The target is universal stress protein UspA from Actinomycetes: MDEVAKTVQIDGGIVVGHDGSKCAQEALVWAGRLAARADVDLHVVRAWSITTAPRPGSAAGYVPPLPEWEQAVKDELEAHVRLAGLAPEVRVTCHVAHRPAEQVMMQAAEGANLLVLGARGRGGFAGLLLGSVSDKLVRHAPCPVTVVRTGATGKALEAVTGENAAIEG

The starting design is a 69-residue minibinder: NHPEYSIKIIFSEDGDDIFRIRVEIMYEDEVVVELIIAASAKGNGEEAREKLKETAKLHYLVMISMINS

Backbone model:
């Protein structure tokens, strides 16, 4: 009975993908602001494999079983959520799943109102949608997808649902 | 209002029914937030457009709150 989760249970709200990177942390902070404003649940989801996961335990020569890897991944994810400084009213749940990221995130998006991802910091978003996983999510996810980067160069904002206003500048 | 902030919006539509909005917020000539908001309807463009509008409005409200804080 030492199985690990392969899918995630999402019943509405905002899903943010988190691979442990600084870019994912920026996305988590932004998603938390969105969740607080919309008063919806926030689901933080990390797909993992033993090649990318934080190493559990410390015994030399020991190959940990999958549930120990799962717990290490969940502990790291929960630590990132604590560091994000989310508003106390945000209802946040951490999910980890042992499958390729595209599969996990696509399945999570089936239950979500919005999927949020971090960028990898390779210039402007218009020319560099994330690697093949993020490109597939943008193209095929059953919910809207936001890709966010903070600290990059840019100029002006107008919301699509607001007014079509002239660019100020 | 905060004259040290400026906002740029770029709309695009890809041939596979993907609608995108690129948003940049600047503070004193440095970008502090970049967003791409996308929706795919797999042939249901009306639904995708409506979801995109709702999503963009939420992001706009968060951006305004951030600027005014």
């Amino acid at each position: 009975m030492d199985e690990v989760a392969k899918t995630v249970q999402i019943d509405g709200g905002i899903v943010v993908g988190h691979d442990g990177s600084k870019c994912a942390q920026e996305a988590l902070v932004w998603a938390g602001r969105l969740a607080a404003r919309a008063d919806v649940d926030l689901h933080v989801v990390r797909a993992w494999s033993i090649t990318t996961a934080p190493r559990p335990g410390s015994a030399a020569g020991y190959v940990p079983p999958l549930p120990e890897w799962e717990q290490a991944v969940k502990d790291e994810l929960e630590a990132h959520v604590r560091l994000a400084g989310l508003a106390p009213e945000v209802r946040v749940t951490c999910h980890v799943a042992h499958r390729p990221a595209e599969q996990v995130m696509m399945q999570a998006a089936e239950g979500a109102n919005l999927l949020v991802l971090g960028a990898r910091g390779r210039g402007g978003f218009a020319g560099l949608l994330l690697g093949s996983v993020s490109d597939k999510l943008v193209r095929h996810a059953p919910c809207p997808v936001t890709v966010v980067r903070t600290g990059a160069t840019g100029k002006a904002l107008e919301a699509v649902t607001g007014e079509n206003a002239a660019i100020e500048g | 209002n905060h004259p040290e902030y400026s906002i740029k919006i770029i709309f695009s539509e890809d041939g596979d029914d993907i609608f995108r909005i690129r948003v940049e917020i600047m503070y004193e000539d440095e970008v502090v937030v970049e967003l791409i908001i996308a929706a795919s309807a797999k042939g249901n463009g009306e639904e995708a457009r409506e979801k995109l509008k709702e999503t963009a409005k939420l992001h706009y409200l968060v951006m305004i709150s951030m600027i005014n804080s």

The site includes a target strand running from Val145 to Arg149, its neighboring loops, Arg139, and a helix bearing Trp30, Arg33, Leu34, Arg37 and Ala38. The binder's third strand pairs with the target strand through backbone hydrogen bonds, while its helix lies against the target helix.

All structures and effects on binding here are computed predictions, not measurements. Each variant makes its substitutions in the reference, the best binder so far, which is initially the starting design.

## Position 63

Q: How does Met63 to Arg affect this binder compared with the reference?

A: It probably underperforms the reference by a wide margin. Met63, in the binder's helix, rests against target Trp30, whereas arginine finds no lasting partner and the binder shifts. A charged side chain seems a poor replacement for nonpolar packing on this ring.

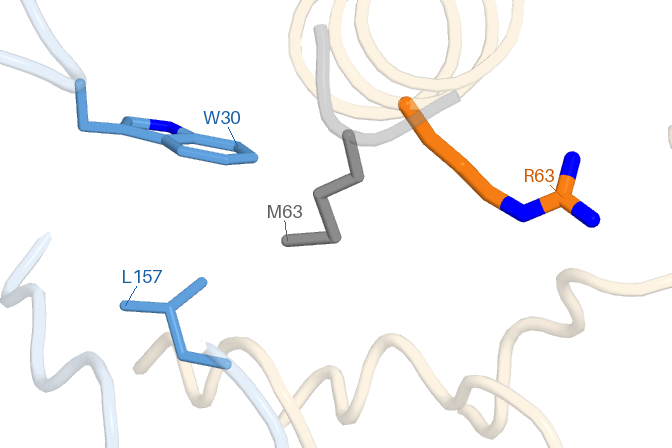
Met63 to Arg, with the old side chain gray, the new one orange, and target Trp30 and Leu157 blue. Throughout, dashed lines are the polar contacts of just the one model drawn; only those that persist from model to model count as bonds in the text.

## Positions 32 and 61

Q: Do Val32 to Ala and Leu61 to Ala make the binder–target association less stable?

A: No, predicted stability is about the same. On the third strand, Ala32 keeps the backbone hydrogen bond to target Gly151 and adds contact with target Ala156. In the helix, Ala61 still meets target Arg37, so neither larger side chain appears essential.

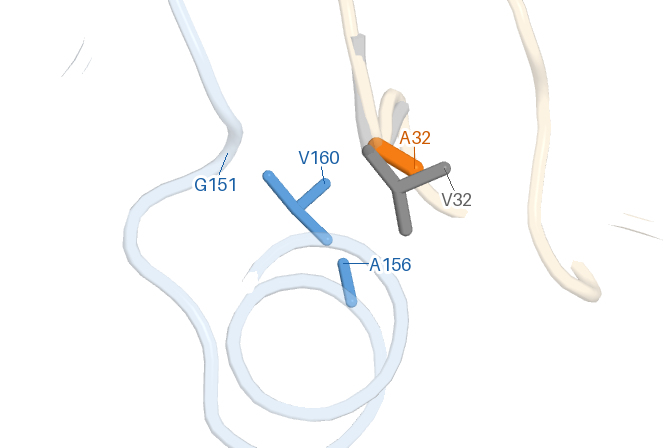
Val32 to Ala near target Gly151, Ala156 and Val160, with the old binder overlaid on the new pose.

## Position 9

Q: Does Ile9 to Leu make this a better binder?

A: No, it is predicted to be no different. Ile9, on the first strand, only grazes target Ile167, and leucine makes no persistent contact, so there seems little to gain or lose.

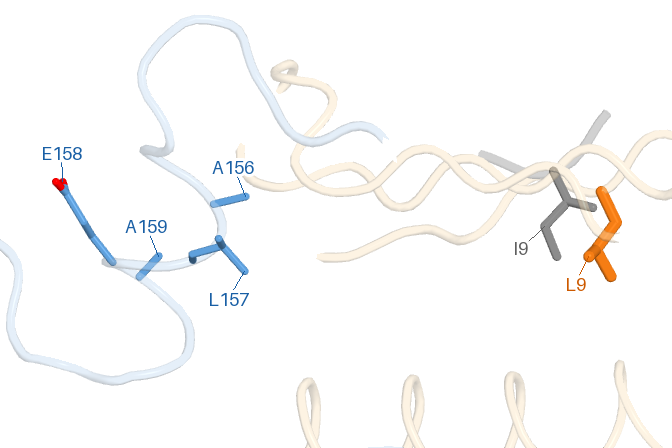
Ile9 to Leu, with target Ala156 through Ala159.

## Positions 32 and 62

Q: How do Val32 to Ala and Val62 to Phe affect this binder?

A: It probably underperforms the reference. Like valine, Phe62 in the helix touches target Trp30, Arg33, Leu34 and Arg37, but the binder shifts and its Leu58 and Leu61 lose target Arg37. Ala32 keeps its backbone bond and is tolerated in the earlier pair, so crowding by the ring is the likelier cause, though it is not tested alone.

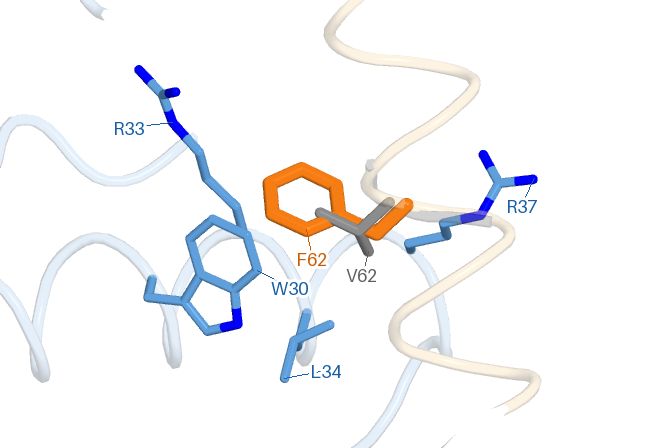
Val62 to Phe among target Trp30, Arg33, Leu34 and Arg37, with the old binder overlaid on the new pose.

## Position 54

Q: Does Glu54 to Tyr make the association less stable?

A: No, modelled stability is about the same. Glu54, in the helix, has no regular target partner, and tyrosine merely brushes target Ala38, apparently too lightly to matter.

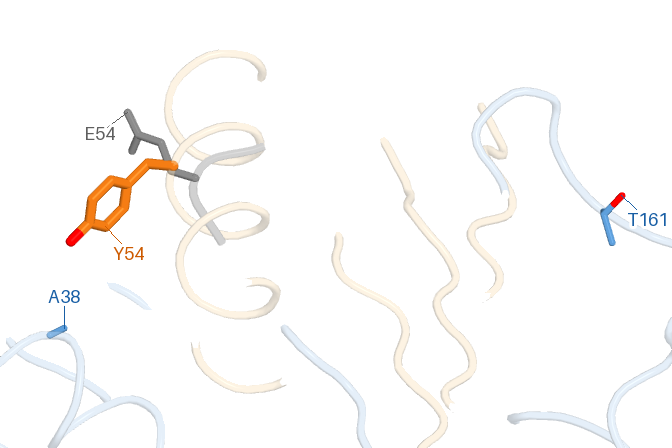
Glu54 to Tyr, with target Ala38 and Thr161.

## Positions 11 and 61

Q: Do Phe11 to Tyr and Leu61 to Trp make this a better binder?

A: No, it is expected to bind much as before. Position 11, on the first strand, stays clear of the target, and Trp61 lies against target Arg37 just as leucine and alanine do. Size seems unimportant at this helix position.

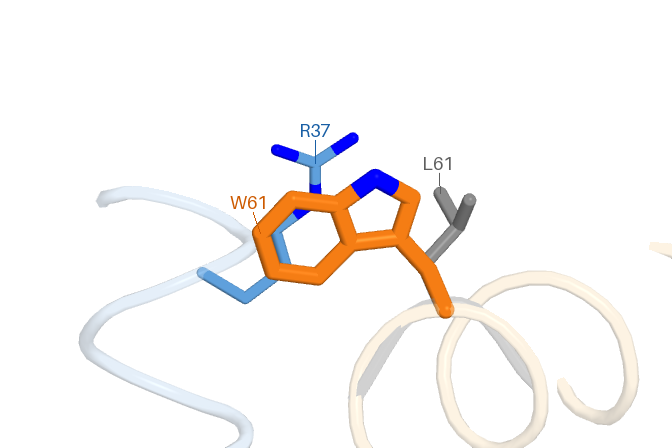
Leu61 to Trp beside target Arg37, with the old binder overlaid on the new pose.

## Position 39

Q: How does Ala39 to Met affect this binder compared with the reference?

A: It probably outperforms the reference. Ala39, on the third strand, scarcely reaches target Pro144. Methionine settles against both Cys143 and Pro144 of the target as the binder shifts, suggesting that its long, flexible side chain covers nonpolar surface that alanine leaves unused. This variant becomes the reference.

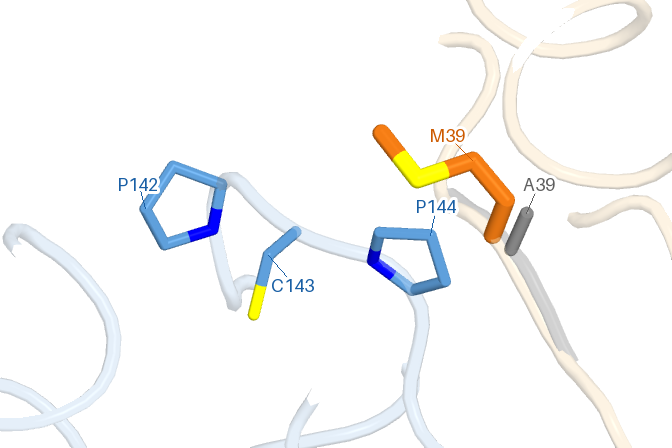
Ala39 to Met beside target Pro142, Cys143 and Pro144.

## Positions 35 and 59

Q: Do Leu35 to Glu and His59 to Tyr make the association less stable?

A: Yes, it is predicted to become far less stable. In the reference, Leu35 on the third strand touches target Trp30 and Val148, while His59 in the helix contacts target Trp30 and Leu34 and hydrogen-bonds to target Thr146. The variant cannot be placed reliably, so its contacts are unknown. A charge in nonpolar surroundings, an oversized ring, or both could be responsible.

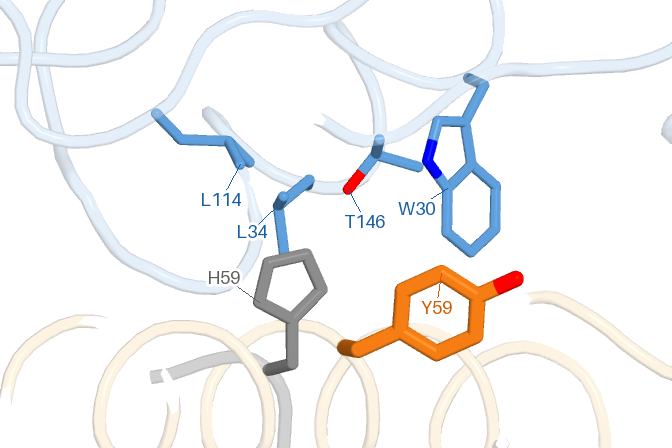
His59 to Tyr, with target Trp30, Leu34, Leu114 and Thr146.

## Positions 35 and 36

Q: Do Leu35 to Ala and Ile36 to Leu make this a better binder?

A: Yes, they are predicted to. Ala35 gives up target Trp30 and makes only glancing contacts. Its strand neighbor Leu36 keeps the backbone bond to target Val147 and spreads across target Leu128, Leu129 and Leu130, where isoleucine meets just Leu128. Binder Lys51 also gains a hydrogen bond to the backbone of target Pro142. A closer fit to the leucine-rich loop may explain the gain, but neither substitution is tested alone. Both join Met39 in the new reference.

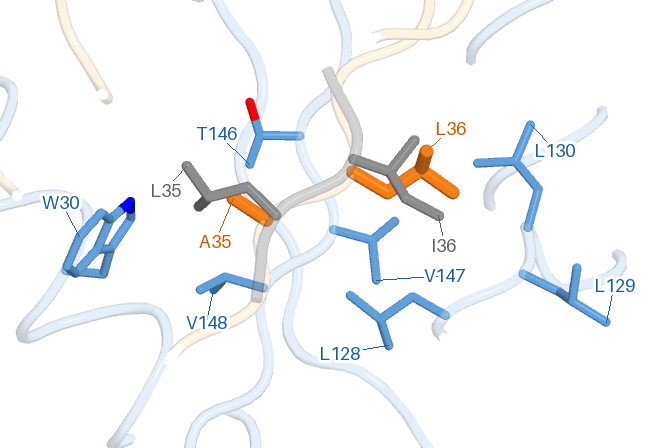
Leu35 to Ala and Ile36 to Leu, with target Trp30, Leu128 through Leu130, and Thr146 through Val148.

## Position 51

Q: How does Lys51 to Gln affect this binder?

A: It probably matches the reference. This helix position loses its hydrogen bond to target Pro142 but stays against target Pro144, and binder Val32 regains a backbone bond to target Gly151. The lysine's bond may be minor, or its loss offset.

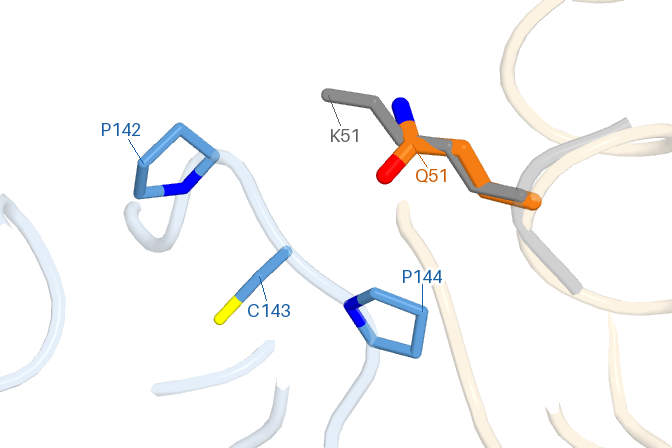
Lys51 to Gln beside target Pro142, Cys143 and Pro144.

## Positions 32 and 62 again

Q: Do Val32 to Ser and Val62 to Gln make the association less stable?

A: Yes, computed stability falls. Ser32 trades contact with target Ala156 for a backbone bond to target Gly151. Gln62 still touches target Trp30, Arg33 and Leu34, and hydrogen-bonds to target Arg37 instead of packing against it. The new bonds apparently fail to repay the loss of nonpolar contact at one or both positions.

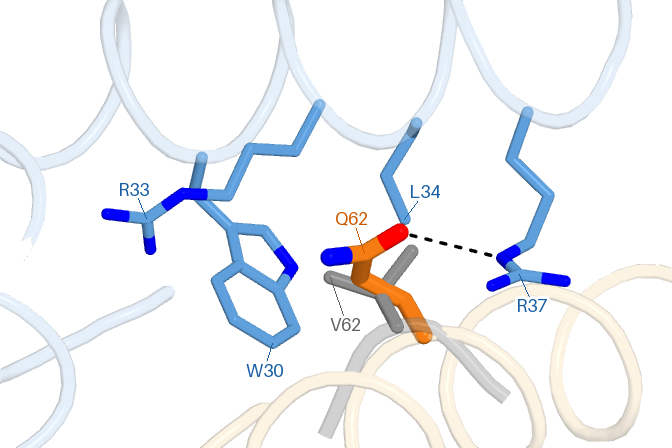
Val62 to Gln among target Trp30, Arg33, Leu34 and Arg37.

## Position 69

Q: Does Ser69 to Leu make this a better binder?

A: No, predicted binding is much the same. Neither residue holds a target contact at the binder's C-terminus, so the added nonpolar surface seems to go unused.

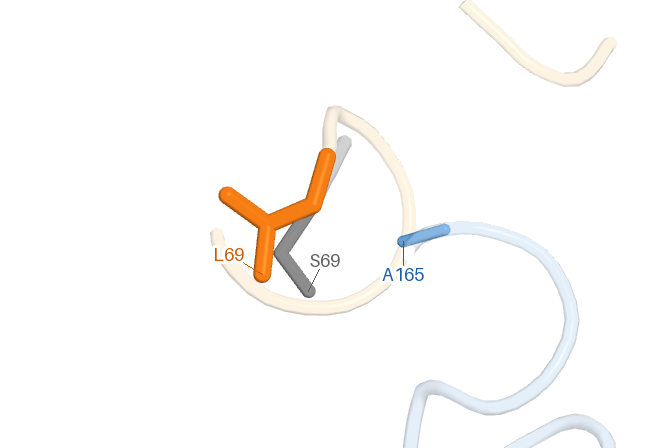
Ser69 to Leu, with target Ala165.

## Position 69 again

Q: How does Ser69 to Asn affect this binder compared with the reference?

A: It probably matches the reference. Asparagine, like serine and leucine, finds no lasting partner, which suggests that this position lies outside the interface.

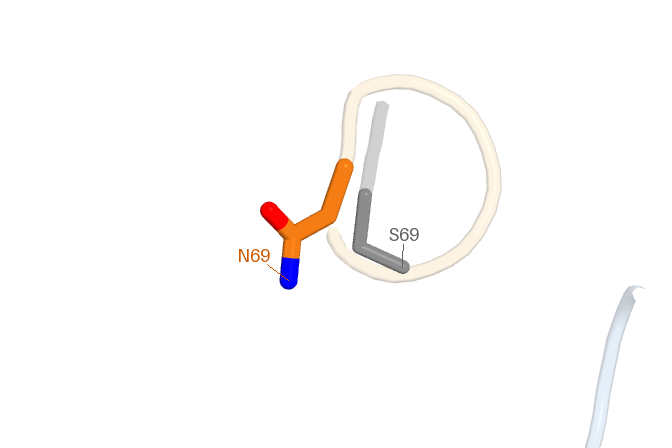
Ser69 to Asn, with no target residue near enough to show.

## Positions 18 and 34

Q: Do Ile18 to Val and Glu34 to Arg make the association less stable?

A: No, expected stability is about the same. Val18, on the second strand, keeps target Arg139 but loses target Val138. Arg34, on the third, loses contact with target Leu128 and the salt bridge to target Arg149, though its backbone bond to Arg149 survives. Binder Leu36 also loses target Leu128 and Leu130. The contacts do not explain why these losses cost so little.

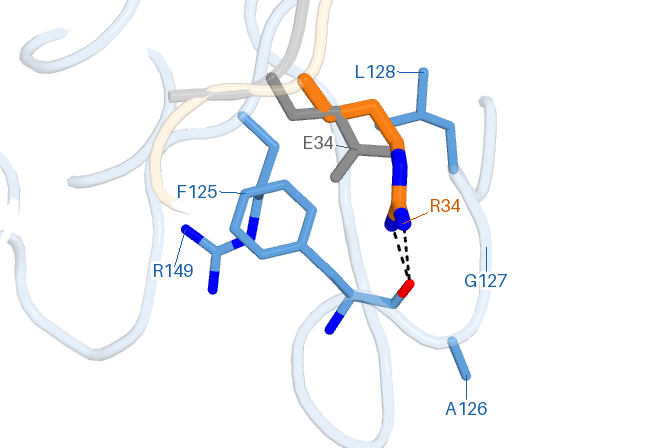
Glu34 to Arg, with target Phe125 through Leu128 and Arg149.

## Position 58

Q: Does Leu58 to Trp make this a better binder?

A: No, it is predicted to be a worse one. Leu58, in the helix, fits against target Leu34, Arg37 and Ala38. Tryptophan keeps only Ala38 of these and reaches target Ile14 and Leu114, while binder Glu34 and Leu36 lose target Leu128. The ring is probably too bulky for leucine's niche.

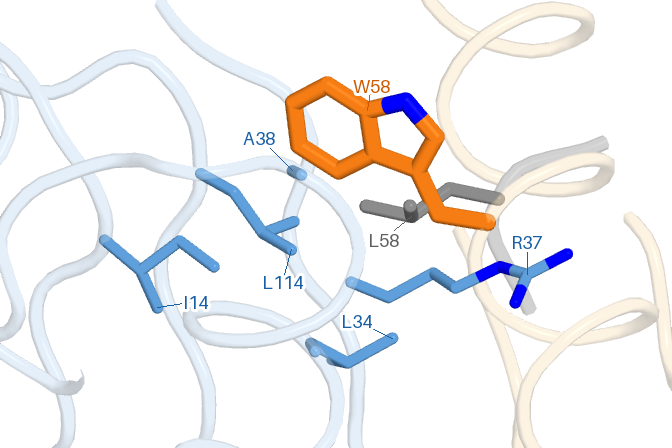
Leu58 to Trp among target Ile14, Leu34, Arg37, Ala38 and Leu114.

## Positions 40 and 55

Q: How do Ser40 to Pro and Thr55 to Ser affect this binder?

A: It probably underperforms the reference. Pro40 keeps target Arg139 and adds target His140, but Ser55 in the helix only skims target Leu114 and Pro144, where threonine sits snugly. Binder Leu36 and Lys51 also lose some loop contacts. The missing methyl group, proline's constraint on the third strand, or both may account for the drop.

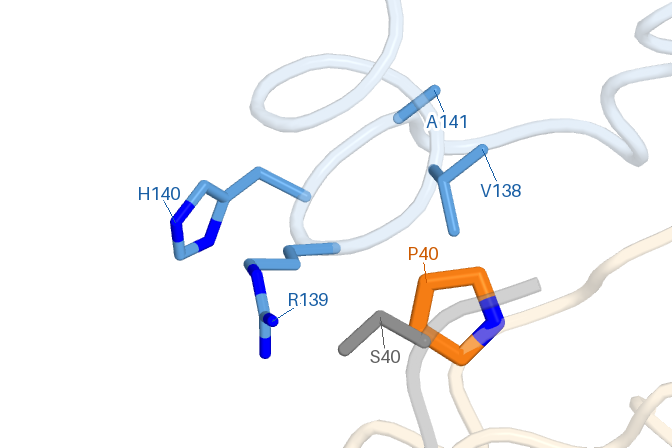
Ser40 to Pro beside target Val138 through Ala141.

## Positions 2 and 55

Q: Do His2 to Phe and Thr55 to Tyr make the association less stable?

A: Yes, the modelled association becomes less stable. Position 2, in a loop, has no settled target contact either way. Tyr55 keeps target Leu114 and Pro144 and hydrogen-bonds to the backbone of target Asn113, yet binder Leu36 loses target Leu128 and Leu130, and binder Lys51 its bond to target Pro142. The ring may wedge the surfaces apart, although an effect of Phe2 cannot be excluded.

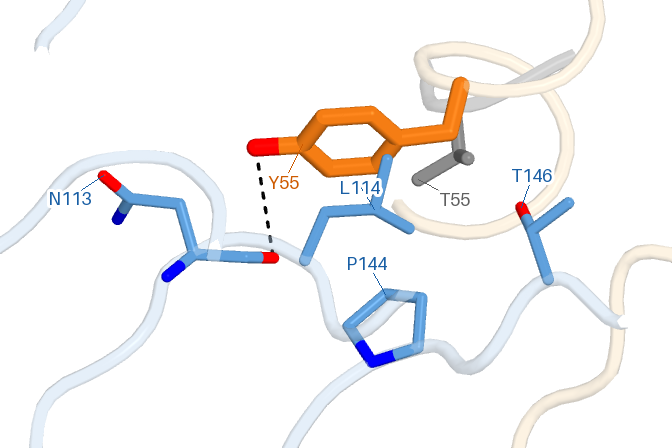
Thr55 to Tyr among target Asn113, Leu114, Pro144 and Thr146.

## Position 30

Q: Does Glu30 to Ala make this a better binder?

A: No, it is predicted to be no different. Glu30, on the third strand, only grazes target Ala156, so losing that contact probably costs little.

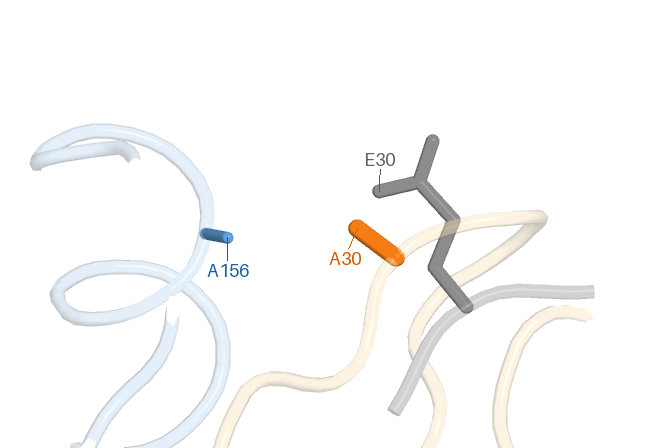
Glu30 to Ala, with target Ala156.

## What the predictions favor

The best design carries Leu35 to Ala, Ile36 to Leu and Ala39 to Met: NHPEYSIKIIFSEDGDDIFRIRVEIMYEDEVVVEALIAMSAKGNGEEAREKLKETAKLHYLVMISMINS

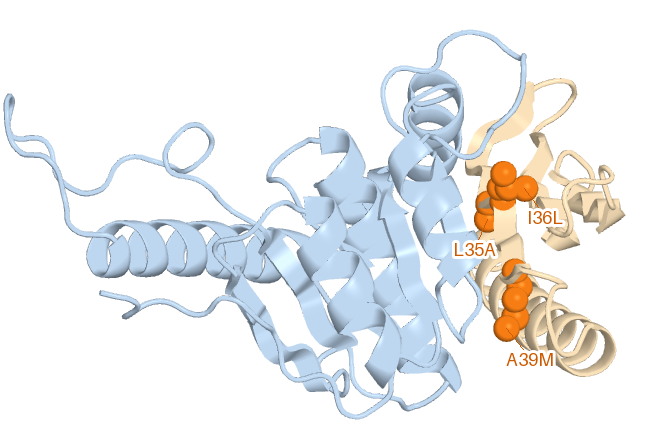
The whole complex, with the target pale blue, the binder pale orange, and side chains that differ from the start as orange spheres.

This design is predicted to bind far better than the start, and its interface is modelled with confidence. Binder positions 34, 36 and 38 pair through their backbones with target Arg149, Val147 and Val145. Along this strand, the predictions favor nonpolar side chains that reach the target's loops: methionine at 39 for target Cys143 and Pro144, and leucine at 36, together with alanine at 35, for target Leu128 through Leu130.

On the binder's helix, they favor moderate size: Thr55 against target Leu114 and Pro144, nonpolar Leu58 and Val62 against the target helix, His59 bonded to target Thr146, and Met63 on target Trp30. Binder Asp16 forms a salt bridge with target Arg139, though its value is untested. Binder positions 9, 30, 51, 54, 61 and 69 tolerate the substitutions tried.

The predictions argue against arginine at 63 and tryptophan at 58. With less certainty, because the substitutions come in pairs, they also disfavor phenylalanine or glutamine at 62, serine or tyrosine at 55, proline at 40, and glutamate at 35 with tyrosine at 59. Overall, they favor a paired strand flanked by well-fitted nonpolar side chains, without added bulk or charge at the center of the helix contact.